# Substitutions in a minibinder against a rice SPX domain

The starting design is a 72-residue minibinder that lays two helices against the SPX domain of the SPX domain-containing membrane protein OsI_08463 from Oryza sativa subsp. indica. All structures and binding outcomes here are computed predictions, not experimental measurements.

Target sequence: VNFGKRLMADQLEEWKEYYINYKMMKKKVKQYVQQTQNGGRNREQVLKEFSRMLDDQIEKIVLFLLQQQGHLASRIEKLGEERALLMEQADASQISELREAYREVGIDLMKLLRFVDMNATGIRKILKKFDKRFGYKFTDYYVS

Starting design: SKKEELKYYKKARKALEKKYDKISEEIEKLKEEDDDDESTKLKLELLEDSKELIAKAIKLLEKIEDKLEEDN

Backbone model:
């Protein structure tokens, strides 16, 4: 199964707008090849437009990741404070509720881990496609 | 900047590693007290859950750091 289909099948629907738009970027690479071959655009114009489009998506992804990581870090800190209080006067019901809260944060952490992996893979693959068509080393520039 | 973002993530990860170690110490102290009552068992289970969550958070931060460092 190719990456584009895997991304669409596996991405979280609630975070859909924050994933790299891989299908659109692939289409743009094909369009840029046609435009440069037909003499309508020079390579420098294409490079600037491609870089701008990719930068816009990366910025959106990074800001979302920073926000989500911050929210998770705050939730983990709060759970630790609640845990410390319960250690002195443990009530089975209160412990059960806190364990469920830990589980919920753990699920959200796994979602974010997958989000990072899928977006990083998508960025790398689209850079390789562009480099192959235009002979540039964008992959070395953008891969972090 | 990417350099400042990496510094932020490394700092956050190291703080979590310290918390992980502290919780491990709490678990060992509780086991050494040799209290086998239900309250002690519940405390140990909660401490193990917190370690597991912190380990997941550390893994996330390591993944982010690795991706930021790949162009070295």
């Amino acid at each position: 199964v190719n990456f584009g289909k895997r991304l669409m099948a596996d991405q979280l629907e609630e975070w859909k707008e924050y994933y790299i738009n891989y299908k659109m970027m692939k289409k743009k690479v094909k369009q840029y090849v046609q435009q440069t071959q037909n003499g309508g655009r020079n390579r420098e114009q294409v490079l600037k437009e491609f870089s701008r489009m990719l930068d816009d998506q990366i910025e959106k992804i990074v800001l979302f990741l920073l926000q989500q990581q911050g929210h998770l870090a705050s939730r983990i800190e709060k759970l630790g404070e609640e845990r410390a209080l319960l250690m002195e006067q443990a009530d089975a019901s209160q412990i059960s509720e806190l364990r469920e809260a830990y589980r919920e944060v753990g699920i959200d952490l796994m979602k974010l881990l997958r989000f990072v992996d899928m977006n990083a893979t998508g960025i790398r693959k689209i850079l390789k496609k562009f480099d192959k068509r235009f002979g540039y080393k964008f992959t070395d520039y953008y891969v972090s | 900047s990417k350099k400042e973002e990496l510094k932020y993530y490394k700092k956050a990860r190291k703080a979590l590693e310290k918390k992980y170690d502290k919780i491990s110490e709490e678990i060992e102290k509780l086991k050494e007290e040799d209290d086998d009552d239900e309250s002690t068992k519940l405390k140990l289970e909660l401490l193990e859950d917190s370690k597991e969550l912190i380990a997941k958070a550390i893994k996330l931060l390591e993944k982010i750091e690795d991706k930021l460092e790949e162009d070295n």

Binder helix 2 supplies most of the interface. Its Leu46 sits among target Arg83, Met87, Ile95, Leu98 and Tyr102, and its Leu53, Leu60 and Ile64 continue along a largely hydrophobic surface. On helix 1, Tyr8 and Tyr9 meet target Gln69, while Lys19 pairs with target Glu77. Each design alters the current lead, the best binder so far, beginning with this one.

## The helix ends and the central surface

The predicted effect of K2L is that binding gets neither stronger nor weaker. Binder Lys2 has no steady partner, whereas leucine reaches target Val62. This hydrophobic contact near the chain's end appears to add little, and the substitution is not kept.

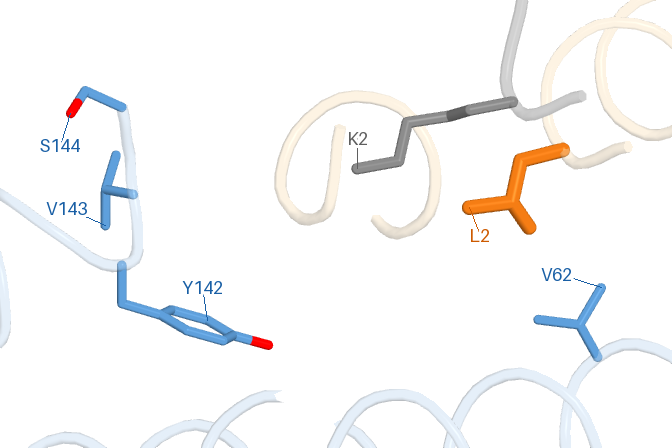
K2L beside target Val62, Tyr142, Val143 and Ser144, with the old side chain gray, the new one orange and target residues blue. Here and below, any dashes link polar atoms that lie close in one sampled model; the text goes by what most predictions agree on, which may be fewer bonds.

As a variant of the current lead, L47M with L53Q is predicted to bind about equally well. Binder Leu47 originally contacts target Arg83 and Met87, and Leu53 lies against target Ile76, Tyr102, Val105 and Leu109. The variant cannot be placed reliably, so the tie is weak evidence that this surface accepts polar glutamine. Both leucines stay.

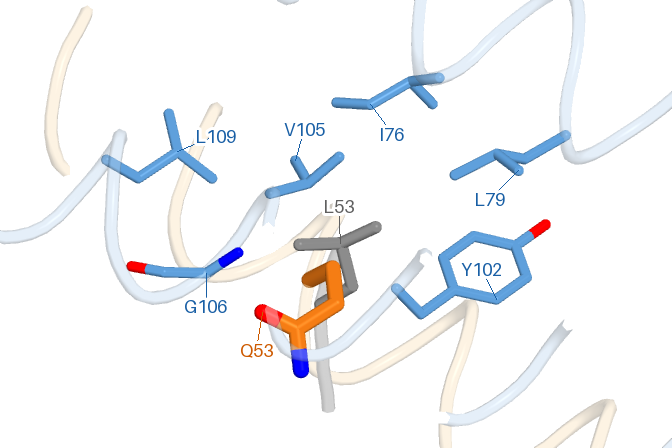
L53Q among target Ile76, Tyr102, Val105 and Leu109.

Against the current lead, K67S gives slightly stronger predicted binding. On helix 2, lysine rests against target Ala120, while serine only grazes target Val116 and Ala120. Shedding a long, charged side chain beside nonpolar residues may help, although no new contact clearly explains the gain. K67S is carried forward.

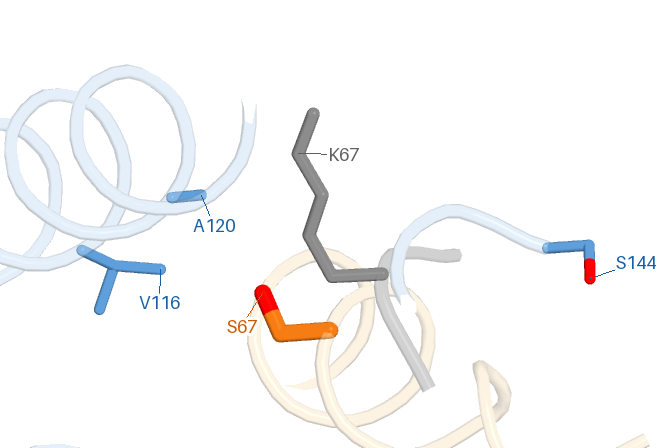
K67S near target Val116, Ala120 and Ser144.

The modelled interaction of the L60W and E70V variant keeps the strength of the current lead. Tryptophan retains leucine's contacts with target Leu112 and Leu113 and extends to target Gln68, Gln69, Leu72 and Leu109. However, binder Tyr8 loses its hydrogen bond to target Gln69, and position 70 leaves target Val143. Gains and losses may cancel, and neither substitution is kept.

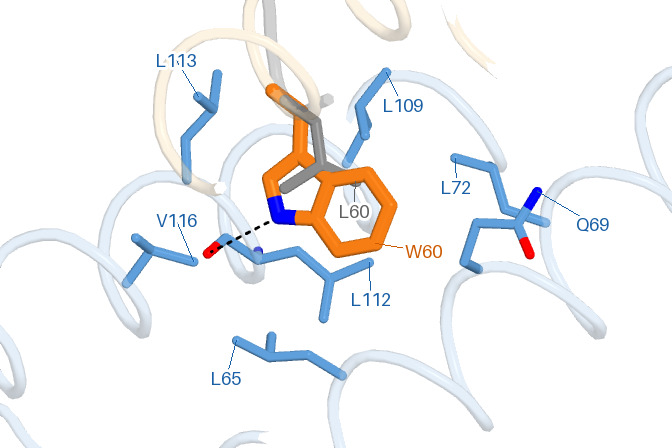
L60W among target Gln69, Leu72, Leu109, Leu112 and Leu113.

With E45A and D71V, the predicted interaction is reinforced. Alanine gives up a salt bridge to target Arg99, while valine, at the end of helix 2, brushes target Ile58, Ile123, Thr139 and Tyr142. Binder Glu70 gains a salt bridge to target Arg124. Valine may suit its mostly nonpolar surroundings better than aspartate, but the two effects cannot be separated. Both substitutions are retained.

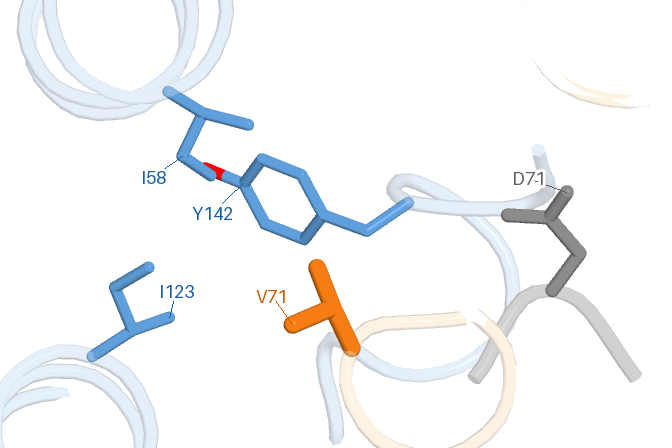
D71V near target Ile58, Ile123 and Tyr142, with the old binder laid onto the new pose.

When A15K, L16F and L53V are introduced into the current lead, predicted binding improves greatly. Binder positions 15 and 16 previously lack steady contacts; now Phe16 meets target Ala73 and Ile76, and Lys15 skims target Glu77. Val53 keeps target Ile76, Tyr102 and Val105 but releases Leu109, which binder Lys56 picks up. A larger residue on one helix and a smaller one on the other may fit together around target Ile76. All three go forward as a group.

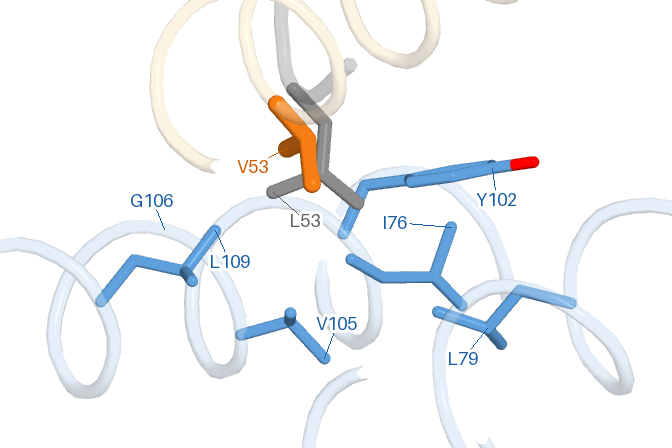
L53V among target Ile76, Tyr102, Val105 and Leu109.

## The pocket around target Arg83 and Tyr102

The likely effect of L46V is that predicted binding gets weaker. The shorter valine still reaches target Arg83, Met87, Leu98 and Arg99 but loses Ile95 and Tyr102. Leucine's length seems necessary to fill this pocket, and it stays.

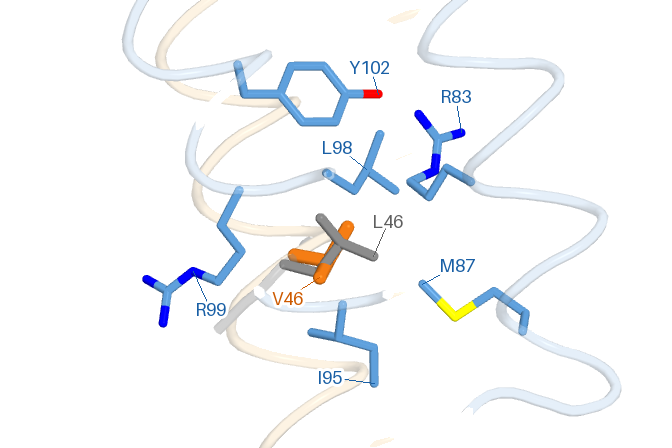
L46V among target Arg83, Met87, Ile95, Leu98, Arg99 and Tyr102.

As a variant of the current lead, A45D with S50L is predicted to be a far weaker binder. In the lead, Ala45 lies at the edge of target Arg99, and Ser50 fits against target Arg83 and Tyr102. Leucine might crowd the serine's site, but without a dependable pose this remains conjecture. The pair is dropped.

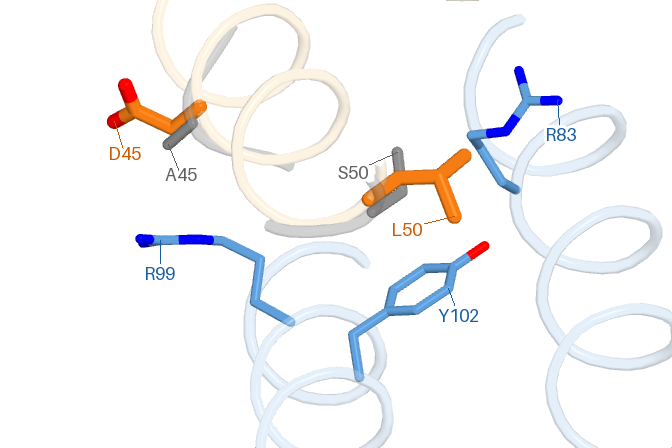
S50L and A45D near target Arg83, Arg99 and Tyr102.

Against the current lead, A45E, L46I and V71D together give much weaker computed binding. Glu45 restores the salt bridge to target Arg99, but Ile46 loses target Met87 and Ile95, and Asp71 finds no stable partner. Undoing an earlier favorable pair and changing the branching at position 46 may both contribute. None is kept.

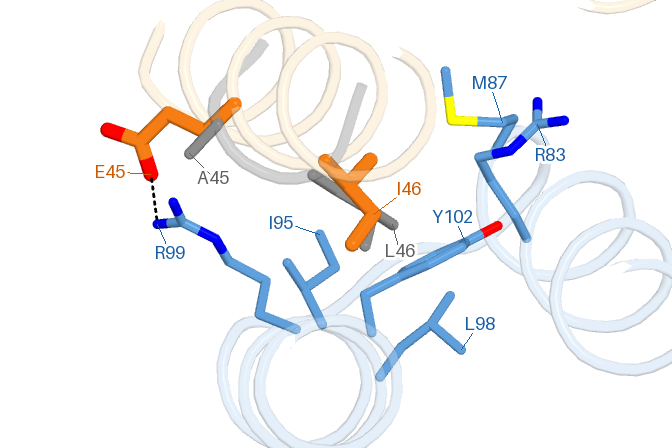
L46I and A45E among target Arg83, Met87, Ile95, Arg99 and Tyr102.

The interaction made by the K43Y, S50D and N72M variant is expected to match that of the current lead. Tyr43 hydrogen-bonds to target Arg83, replacing lysine's bond to the target Met87 backbone. Asp50 forms a salt bridge with target Arg83 and a hydrogen bond with target Tyr102, while Met72 makes backbone hydrogen bonds with target Val143 and Ser144. Lost packing, including binder Leu46 against target Met87, may offset these polar gains. The lead is unchanged.

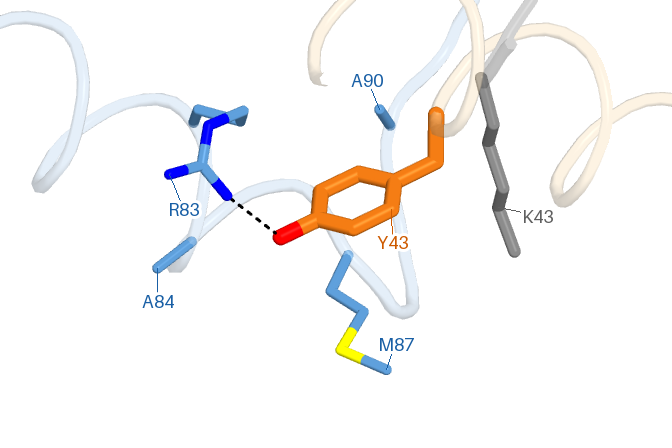
K43Y beside target Arg83, Ala84, Met87 and Ala90.

## The surface from target Leu65 to the pocket

With K59V and L60Y, the modelled interaction is severely undermined. Val59 largely withdraws from target Leu113. Tyr60 keeps leucine's partners and hydrogen-bonds to target Gln69, while binder Tyr8 loses its own bond there and Phe16 leaves target Ala73. The Tyr8 bond also disappears in the tolerated Trp60 design, so that loss alone is an unlikely explanation. Neither substitution is retained.

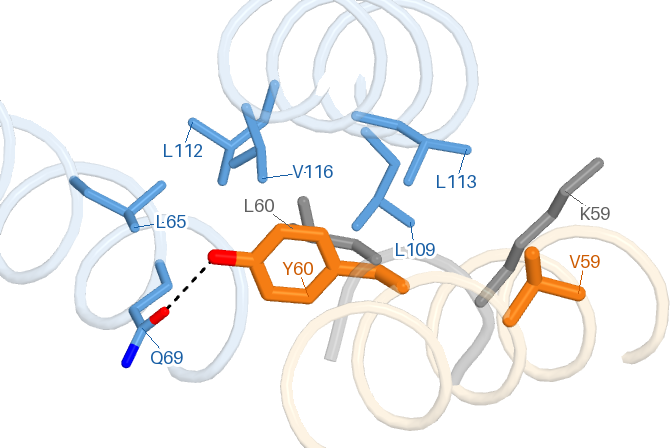
L60Y and K59V near target Leu65, Gln69, Leu112 and Leu113.

When Y9W, L46D and L47I are introduced, predicted binding declines sharply. In the current lead, Tyr9 contacts target Leu66 and Gln69, and both leucines contact target Arg83 and Met87. No reliable arrangement emerges for the variant, though burying aspartate in a largely hydrophobic pocket is a plausible cost. The design is set aside.

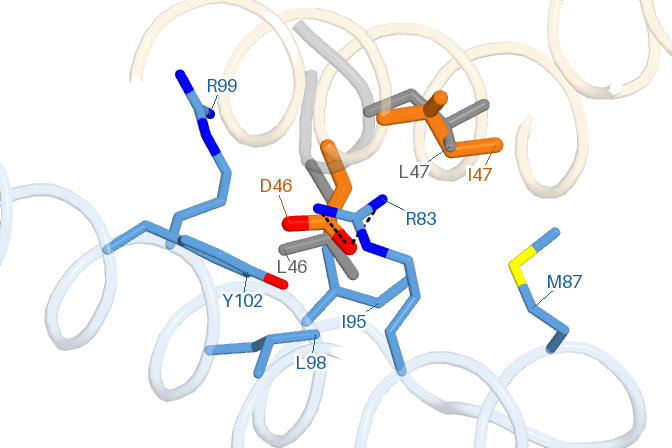
L46D and L47I among target Arg83, Met87, Ile95, Leu98 and Tyr102.

The expected effect of Y9F with K19E is that binding gets stronger. Without its hydroxyl, the binder ring keeps target Leu66 and exchanges polar Gln69 for Leu65. The charge reversal at binder position 19 switches its salt bridge from target Glu77 to Arg83, and binder Lys2 gains one with target Asp55. Either substitution could account for the gain, and both are carried forward.

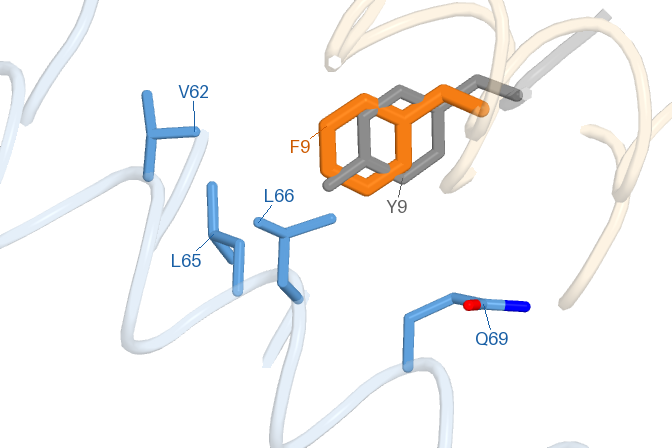
Y9F beside target Val62, Leu65, Leu66 and Gln69.

As a variant of the current lead, L46Y with D49W is computed to bind far more weakly. Tyr46 gains target Leu86 but loses Arg99 and Tyr102. Trp49 covers those two residues at the cost of aspartate's salt bridge to target Arg99, and binder Glu19 loses its bridge to target Arg83. The rings may overfill the site, and neither is kept.

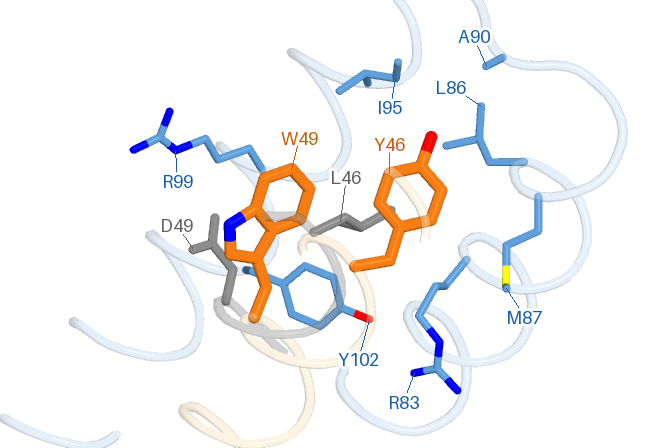
L46Y and D49W among target Arg83, Leu86, Ile95, Arg99 and Tyr102.

Against the current lead, F9Y with S50W gives much weaker predicted binding. Tyr9 returns from target Leu65 to Gln69. Trp50 spreads onto target Ile76, Leu79 and Gly80 but lacks serine's hydrogen bond to target Arg83, and binder Phe16 loses target Ala73. Bulk at position 50 may unsettle neighboring packing, although the reversion could also contribute. Both are discarded.

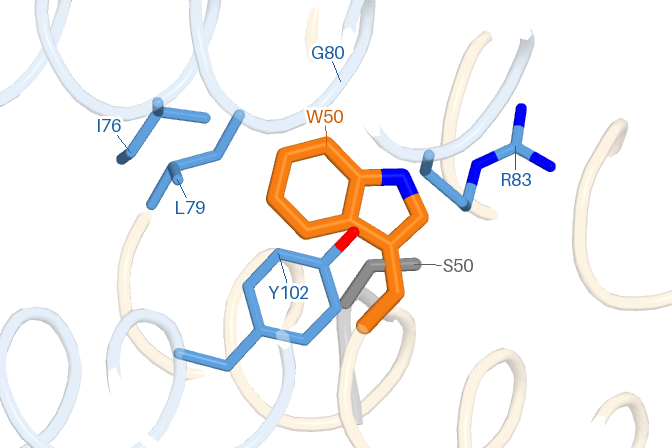
S50W among target Ile76, Leu79, Gly80, Arg83 and Tyr102.

## The two ends of helix 2

The modelled interaction of the E70K variant keeps the strength of the current lead. Glutamate's salt bridge to target Arg124 gives way to packing and a backbone hydrogen bond with target Val143. The bridge therefore appears replaceable, but Glu70 stays.

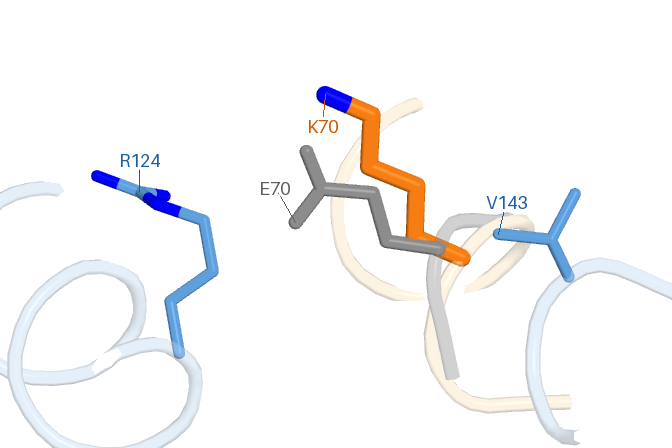
E70K near target Arg124 and Val143.

With L42W and A45Y, the predicted interaction is undisturbed. Trp42 keeps target Ile95 and trades Ala92 for Arg99, which Tyr45 also contacts more fully than alanine does. The pocket's rim seems to accommodate large rings without benefiting from them, and the lead stands.

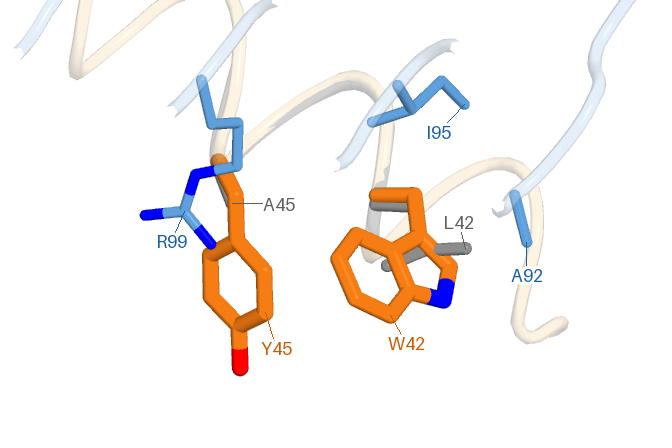
L42W and A45Y beside target Ala92, Ile95 and Arg99.

## The complete interface

The best design carries Y9F, A15K, L16F, K19E, E45A, L53V, K67S and D71V. It is predicted to bind far better than the starting design, with a confidently modelled interface.

Final design: SKKEELKYFKKARKKFEKEYDKISEEIEKLKEEDDDDESTKLKLALLEDSKEVIAKAIKLLEKIEDSLEEVN

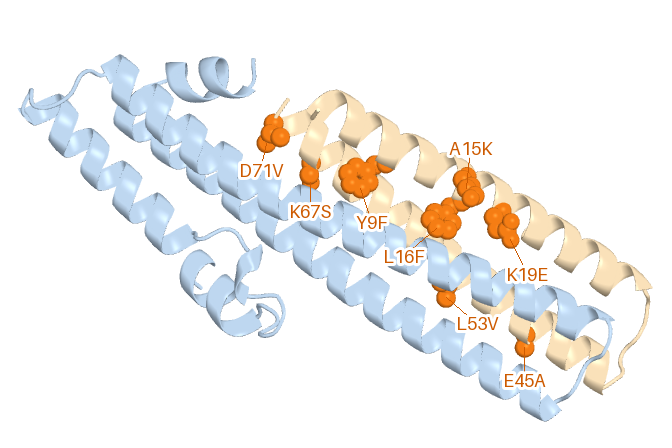
The final complex, with the target pale blue, the binder pale orange and side chains that differ from the start as orange spheres.

The predictions favor a hydrophobic stripe along binder helix 2, formed by Leu46, Val53, Ala57, Leu60 and Ile64. Leucine at 46 has the clearest support: valine alone weakens predicted binding, and isoleucine, aspartate and tyrosine each occur in much poorer combinations. On helix 1, the favored designs place Phe9 against target Leu65 and Leu66 and Phe16 against target Ala73 and Ile76, although neither is tested alone.

Around this core, the predictions favor acidic binder residues at 19 and 49, facing target Arg83 and Arg99, a small polar residue at 50, uncharged residues at 45 and 71 and, slightly, serine at 67. They disfavor designs with bulky residues at 49 or 50, or with Val59 and Tyr60 together. Most of these preferences are inferred from grouped substitutions. Extra contacts alone do not reliably improve predicted binding, so side chains that fit the pocket beside target Arg83 and Tyr102 appear preferable to ones that simply cover more surface.